Binder design against the sulfur relay protein TusB/DsrH

Our target is the sulfur relay protein TusB/DsrH from Pasteurellaceae.

Here is its sequence: MLYTLSKAQYDKQELTTLLAQLQPTDALLLWQDGVLQAVKNPQLFTNRENVVALAQDLQARNLTTTVKTISLEQAVKLTEAFYPQMSL

And here is the starting minibinder: SNLAELMRKAREAVRMFREYVEENPTGELKEKIETAERLLRRGLYDFALEYAAELLPKFAGIPFHYVNQ

Here is the predicted structure of the unmutated complex.
């Protein structure tokens, strides 16, 4: 499964539940306004190899994070490795 | 519907980039338009829109507004 977070605001408890359910065959992409979650709740996303943020969306918002970042080309490849996709 | 609007914007963005590639055919641009069109065929409209919206300003100098919709 590929999960995407695109919104600026999420319930922290719901994010915690999602992250606890992630399997090695799942991935989570923070993109668009969803990259704010990597700054607002860094402890939730750190040390997770299957959690990534879109570099261009961080740069566009002048944000930095310890979460692994990927390019848009890498995000396209992510959709080929993890499926189906679910926007949250 | 919100899906219909997303589909429309994604198709429009990819069409605009295709027109640019047809006037400026390079190997790099041909690969990028093929990727964008493949995203549309896979039904990944938000990825297709984001992909084309990144490319249009970079190569064609066309600002593209796909947000807030």
């Amino acid at each position: 499964m590929l999960y995407t977070l695109s919104k600026a605001q999420y319930d922290k408890q719901e994010l915690t539940t999602l992250l606890a359910q992630l399997q090695p065959t799942d991935a989570l992409l923070l993109w668009q306004d969803g990259v704010l979650q990597a700054v607002k709740n860094p402890q939730l996303f750190t040390n997770r190899e299957n959690v990534v943020a879109l570099a261009q969306d961080l740069q566009a918002r002048n944000l930095t994070t310890t979460v692994k970042t990927i390019s848009l080309e890498q995000a396209v490849k992510l959709t080929e490795a993890f499926y189906p996709q679910m926007s949250l | 519907s919100n899906l219909a609007e997303l589909m429309r914007k994604a198709r429009e963005a990819v069409r605009m980039f295709r027109e640019y590639v047809e006037e400026n055919p390079t190997g790099e641009l041909k690969e990028k338009i093929e990727t964008a069109e493949r995203l549309l065929r896979r039904g990944l409209y938000d990825f297709a829109l984001e992909y084309a919206a990144e490319l249009l300003p970079k190569f064609a100098g066309i600002p593209f507004h796909y947000v807030n919709q």

Every structure and binding outcome we discuss is computed, not measured.

We begin with binder Asp46 to Met. Introduced into the starting design, our running best for now, it produces a predicted loss in binding. Both side chains rest against target Trp31 from the binder's third helix, and binder Arg38 even gains a salt bridge to target Glu80, so the contacts don't explain the loss.

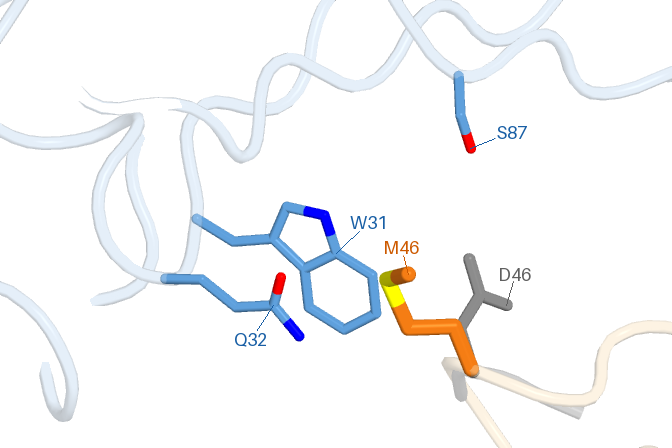
Binder Asp46 to Met, with the old side chain gray, the new one orange, and target Trp31, Gln32 and Ser87 blue. Throughout, dashed lines are the polar contacts of just the one model drawn; the text follows the consensus of the predictions, so the two can differ.

For the Glu50 to Asp variant, predicted affinity falls relative to the running best. The glutamate, also in helix three, touches target Trp31 and Leu72 and hydrogen-bonds to Gln56, although it lies near the like charge of target Asp57. With aspartate, the binder cannot be placed reliably. Perhaps the shorter chain gives up packing while keeping the unfavorable charge.

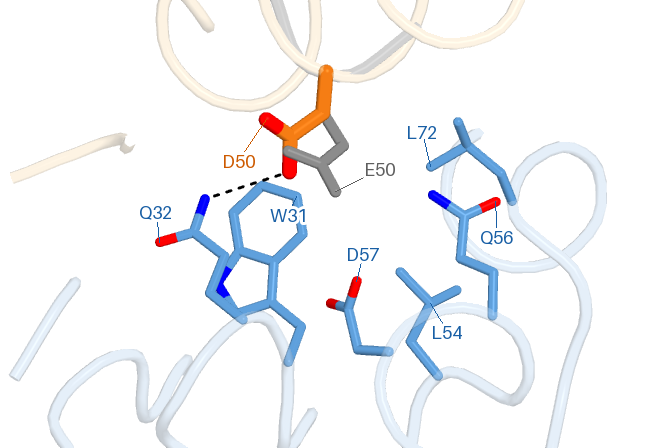
Binder Glu50 to Asp, near target Trp31, Gln56, Asp57 and Leu72.

Benchmarked against the running best, Arg38 to Pro ranks far lower for predicted binding. The arginine only grazes target Glu80, yet the variant has no dependable docked structure. Proline lacks the backbone amide hydrogen that a helix uses, so it probably disturbs the binder's second helix, where this residue sits.

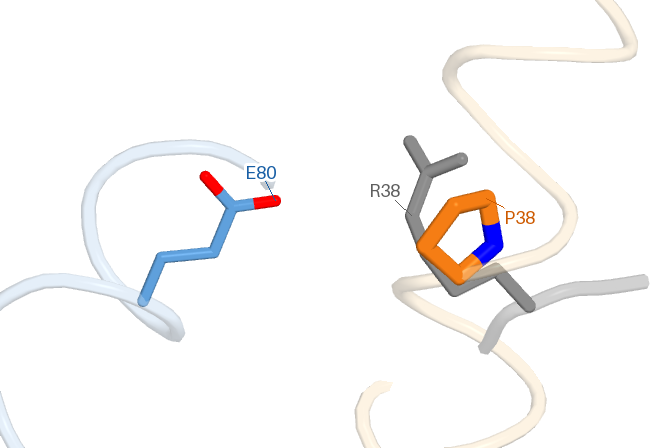
Binder Arg38 to Pro, overlaid on the earlier pose, with target Glu80.

One residue along, Leu39 to Tyr produces a large loss in predicted binding. Leucine makes a hydrophobic contact with target Val76, whereas tyrosine leaves the binding geometry uncertain. A likely reading is that an aromatic ring is too bulky for this spot.

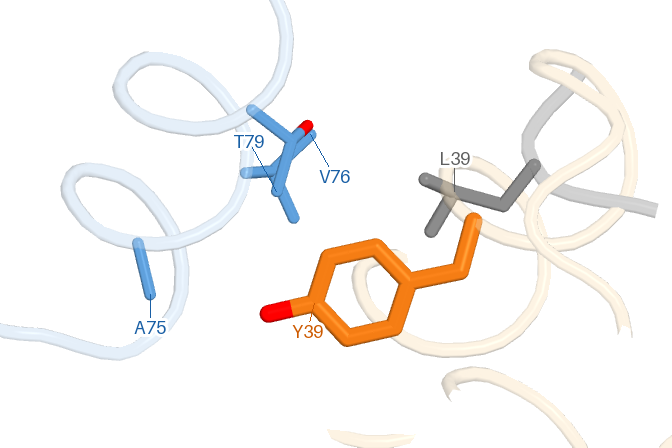
Binder Leu39 to Tyr, with target Ala75, Val76 and Thr79.

For Asp46 to Glu, computed affinity stays about level, and we keep aspartate. Glutamate still lies against target Trp31, and binder Arg38 gains a salt bridge to target Glu80. Methionine shows those same contacts and fares worse, which suggests that this position prefers an acidic side chain.

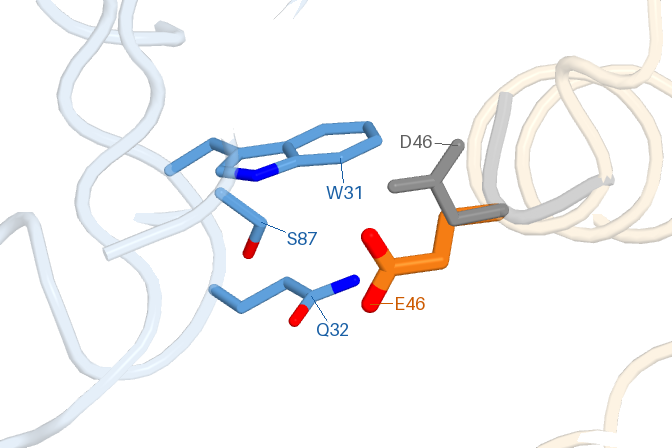
Binder Asp46 to Glu, with target Trp31, Gln32 and Ser87.

In the next step, Tyr51 to Thr ranks far below the running best for predicted binding. From helix three, the tyrosine covers target Leu72, Glu73 and Val76 and forms a hydrogen bond with Glu73. Threonine yields no trustworthy complex, presumably because it is too short to do either job.

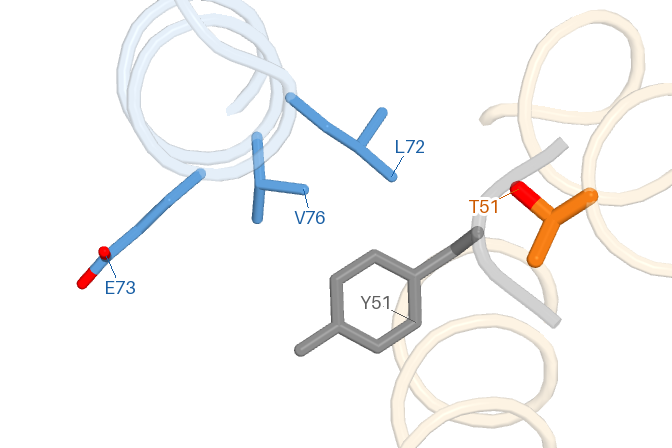
Binder Tyr51 to Thr, with target Leu72, Glu73 and Val76.

Introduced at the same position, Tyr51 to Glu produces a large predicted loss in binding. The ring and its hydroxyl are gone, and the binder's placement is again unresolved. We can infer that a carboxylate is a poor partner for the hydrophobic Leu72 and Val76 of the target, and may be repelled by its Glu73.

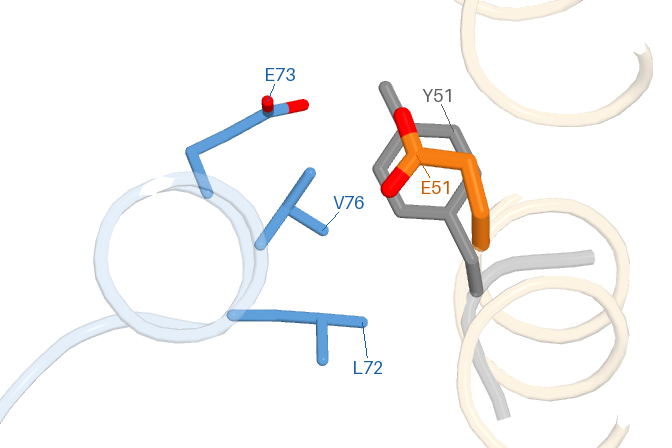
Binder Tyr51 to Glu, overlaid on the earlier pose, with target Leu72, Glu73 and Val76.

For Phe47 to Arg, modelled affinity falls sharply. This phenylalanine in helix three nestles among target Thr4, Leu29, Trp31 and Thr79, and with arginine no convincing bound arrangement emerges. Burying a charge in such largely nonpolar surroundings would cost it its water and offer little in return.

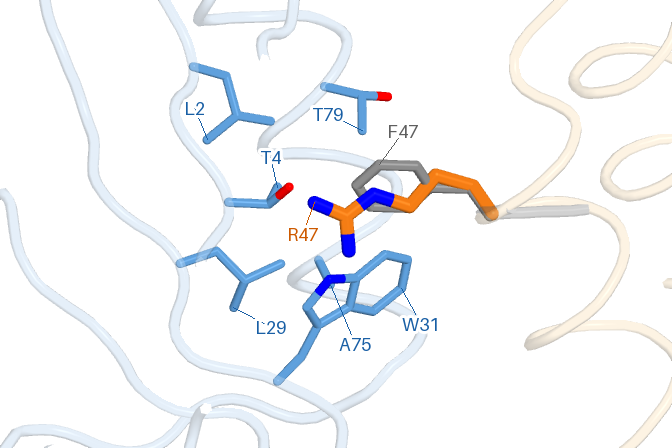
Binder Phe47 to Arg, overlaid on the earlier pose, with target Thr4, Leu29, Trp31 and Thr79.

Compared with the running best, Asp46 to Phe ranks much lower for computed binding. You might expect a ring to pair well with target Trp31, which the aspartate touches, but the complex becomes too uncertain to interpret. Taken with methionine and glutamate, this suggests that losing the acid hurts and that rigid bulk hurts further.

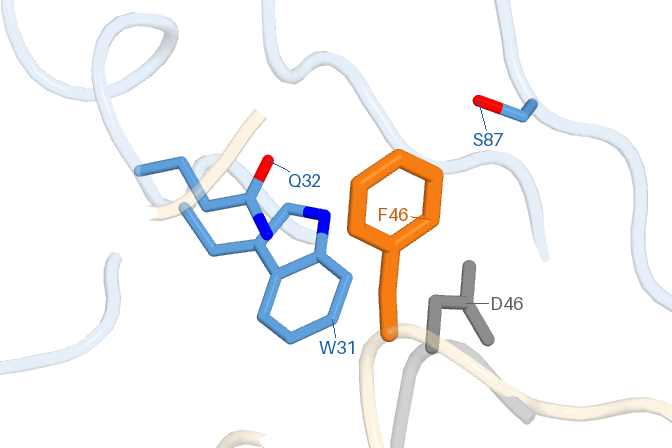
Binder Asp46 to Phe, with target Trp31, Gln32 and Ser87.

Introduced into the running best, Glu54 to Tyr produces a large gain in predicted binding, and we carry it forward. In helix three, glutamate touches target Leu72, while tyrosine lies against both Leu72 and Glu73. Elsewhere, binder Arg38 gains a salt bridge to target Glu80, and binder Glu50 loses its hydrogen bond to target Gln56. The replacement plausibly helps by covering more surface and by removing a negative charge from an acidic neighborhood.

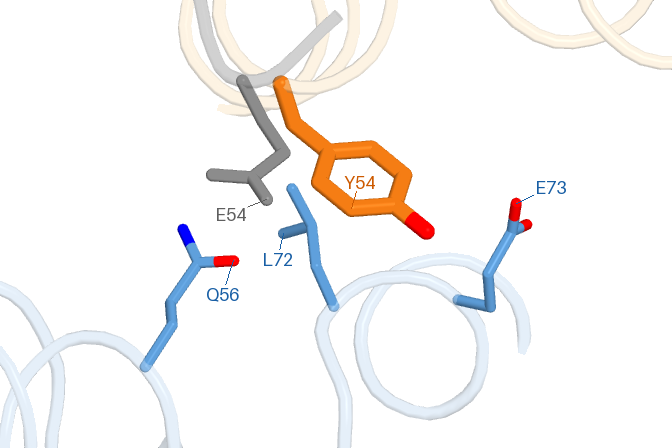
Binder Glu54 to Tyr, with target Gln56, Leu72 and Glu73.

For Leu39 to Phe, predicted affinity drops steeply relative to this new running best. The ring keeps leucine's contact with target Val76 and also reaches Thr79, and binder Glu50 regains its bond to target Gln56. But binder Arg42 and Leu44 both lose their packing against target Thr79, and Arg42 loses a hydrogen bond to it. The larger residue seems to win its contact by crowding out its neighbors.

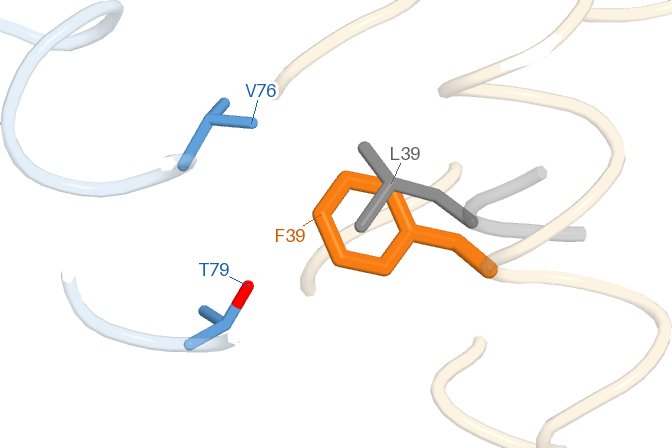
Binder Leu39 to Phe, with target Val76 and Thr79.

Benchmarked against the running best, Asn68 to Gly ranks about equally for predicted binding, so asparagine stays. It sits in a loop near the binder's end and only brushes target Gln32, while glycine makes no lasting contact. Apparently there is little here to lose.

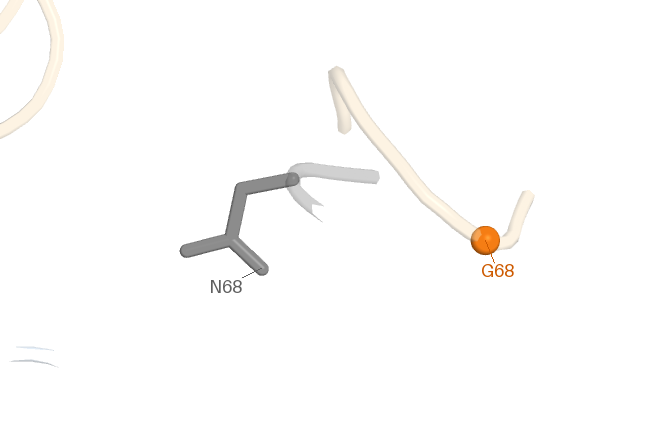
Binder Asn68 to Gly, with the old binder overlaid on the new pose and no target residue near enough to draw.

In the loop between helices two and three, Leu44 to Ser produces a large loss in computed binding. Leucine leans on target Thr79 and Gln85, but serine holds on to neither. Target Gln85 picks up a hydrogen bond from binder Asp46 and packing from binder Phe47, which evidently don't make up for the missing hydrophobic side chain.

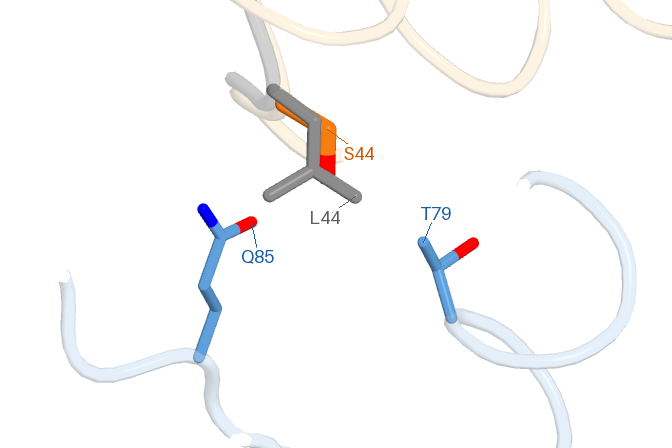
Binder Leu44 to Ser, with target Thr79 and Gln85.

For Leu44 to Lys, expected affinity falls a long way. Lysine keeps contact with target Thr79 but not Gln85, and binder Arg42 loses its packing and hydrogen bonds to Thr79, including the one to the backbone. Binder Glu50 does regain its bond to target Gln56. Together, the serine and lysine results suggest that this position needs nonpolar bulk, and that length alone won't do.

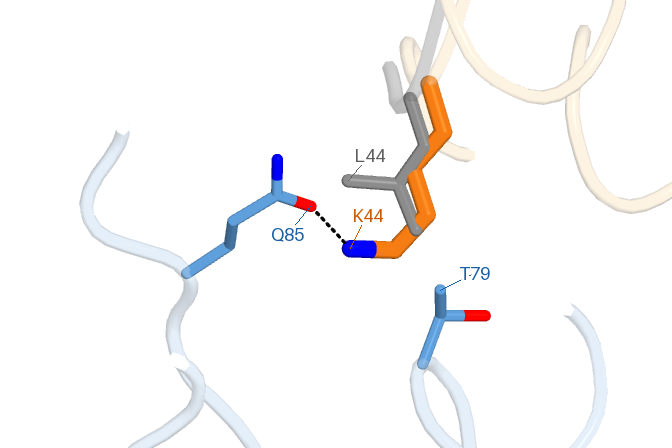
Binder Leu44 to Lys, with target Thr79 and Gln85.

Set against the running best, Tyr54 to Asn ranks lower for predicted binding. Asparagine still touches target Leu72 and adds a hydrogen bond to Gln56, but gives up Glu73. Binder Asp46 and Glu50 also gain hydrogen bonds, to target Ser87 and Gln56 respectively. The broad ring appears to be worth more than these bonds, perhaps because polar groups must give up water to form them.

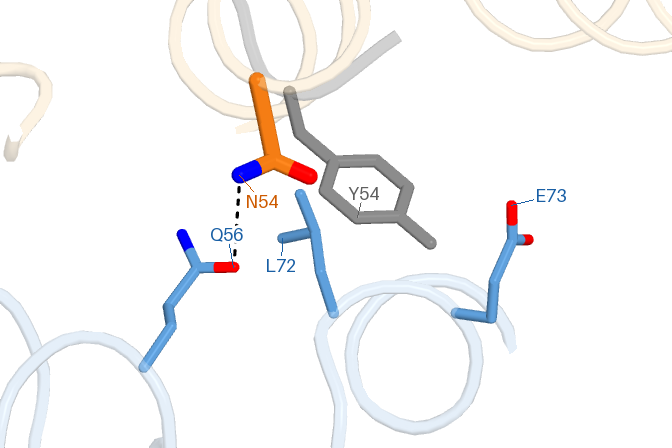
Binder Tyr54 to Asn, with target Gln56, Leu72 and Glu73.

Introduced into the running best, Glu50 to Arg produces a predicted gain in binding, and we keep it alongside Tyr54. Going into this step, the glutamate touches target Trp31, hydrogen-bonds to Gln32 and sits close to the negative Asp57. Arginine lies against target Trp31 and Leu72 and forms a salt bridge with Asp57, so the likely explanation is repulsion turned into attraction. Binder Phe47 also gains contact with target Gln85, and binder Tyr66 a hydrogen bond to target Gln32.

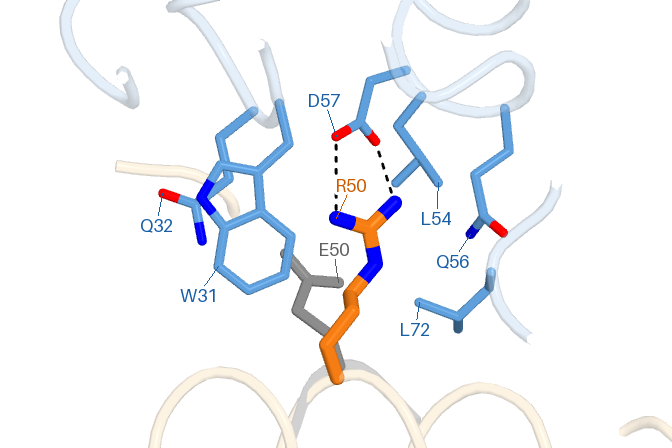
Binder Glu50 to Arg, with target Trp31, Gln32, Asp57 and Leu72.

For Phe47 to Ser, predicted affinity falls far below the updated running best. The ring by now contacts target Leu2, Thr4, Leu29, Trp31, Ala75, Thr79 and Gln85, and with serine the binder finds no reliable placement. Serine presumably leaves this hydrophobic site unfilled.

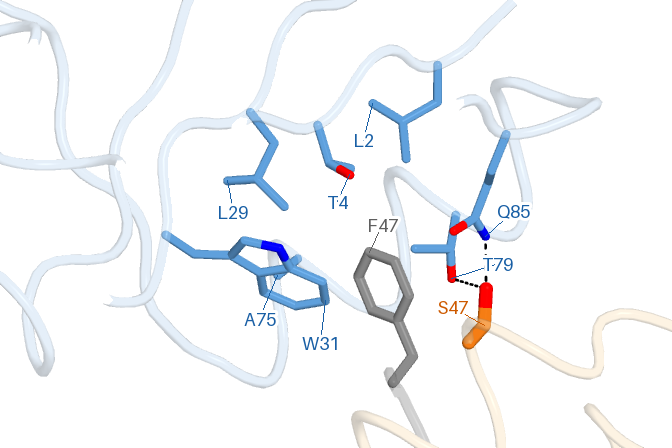
Binder Phe47 to Ser, with target Leu2, Thr4, Leu29, Trp31, Ala75, Thr79 and Gln85.

Benchmarked this time against the design carrying Arg50 and Tyr54, Arg38 to Pro ranks lower for modelled binding. The arginine now has a salt bridge to target Glu80, and proline offers no persistent contact in its place. The penalty is milder than before, possibly because the rest of the interface better tolerates a disturbed helix.

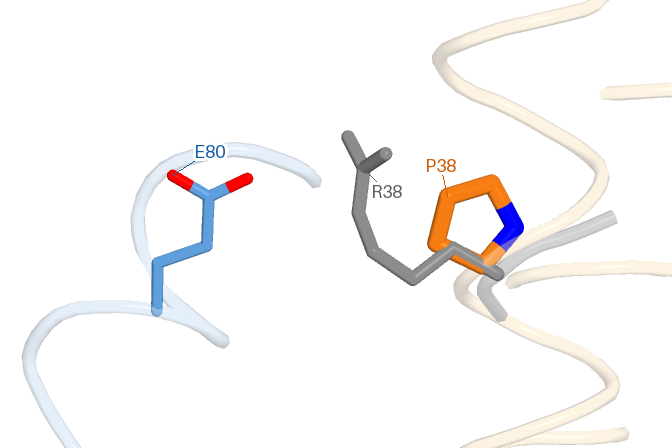
Binder Arg38 to Pro, with target Glu80.

In helix two, Lys32 to Asn produces a loss in predicted binding. Lysine forms a salt bridge with target Glu73, while asparagine makes no stable contact. Binder Tyr51 also loses its hydrogen bond and packing with Glu73, and binder Tyr66 its bond to target Gln32. The lysine may therefore help hold that glutamate where Tyr51 can use it.

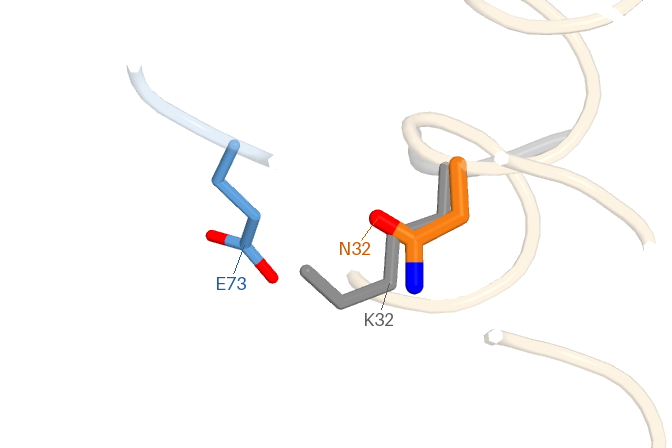
Binder Lys32 to Asn, with target Glu73.

The best design overall carries Glu54 to Tyr and Glu50 to Arg. It is predicted to bind far better than the start, with a confidently modelled interface.

Here is its sequence: SNLAELMRKAREAVRMFREYVEENPTGELKEKIETAERLLRRGLYDFALRYAAYLLPKFAGIPFHYVNQ

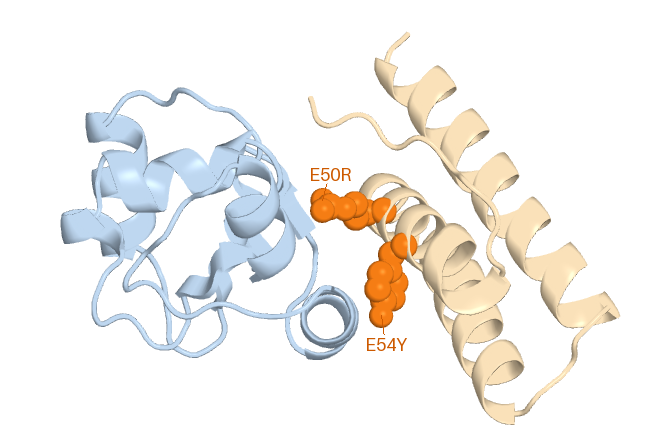
The whole final complex, with the target pale blue, the binder pale orange, and the changed side chains, Arg50 and Tyr54, as orange spheres.

So what does this target want from a binder? The predictions favor a hydrophobic center, with binder Phe47 among target Leu29, Trp31 and their neighbors, Tyr51 across target Leu72, Glu73 and Val76, and Tyr54 against target Leu72. Beside these, they favor leucine at binder positions 39 and 44, with Arg42, itself never replaced, keeping its hydrogen bonds to target Thr79.

Around that center, they favor positive side chains facing the target's acids: binder Lys32 to target Glu73, Arg50 to target Asp57, and Arg38 to target Glu80, though that last position is probed only with proline. Binder position 46 does best as an acid, either aspartate or glutamate, while position 68 seems to matter little.

They argue against small or charged residues at binder positions 44, 47 and 51, aromatic rings at 39, hydrophobic residues at 46, an acid at 50 and proline at 38. They also caution against trading the ring at 54 for extra hydrogen bonds, or adding a contact at the expense of those its neighbors already make.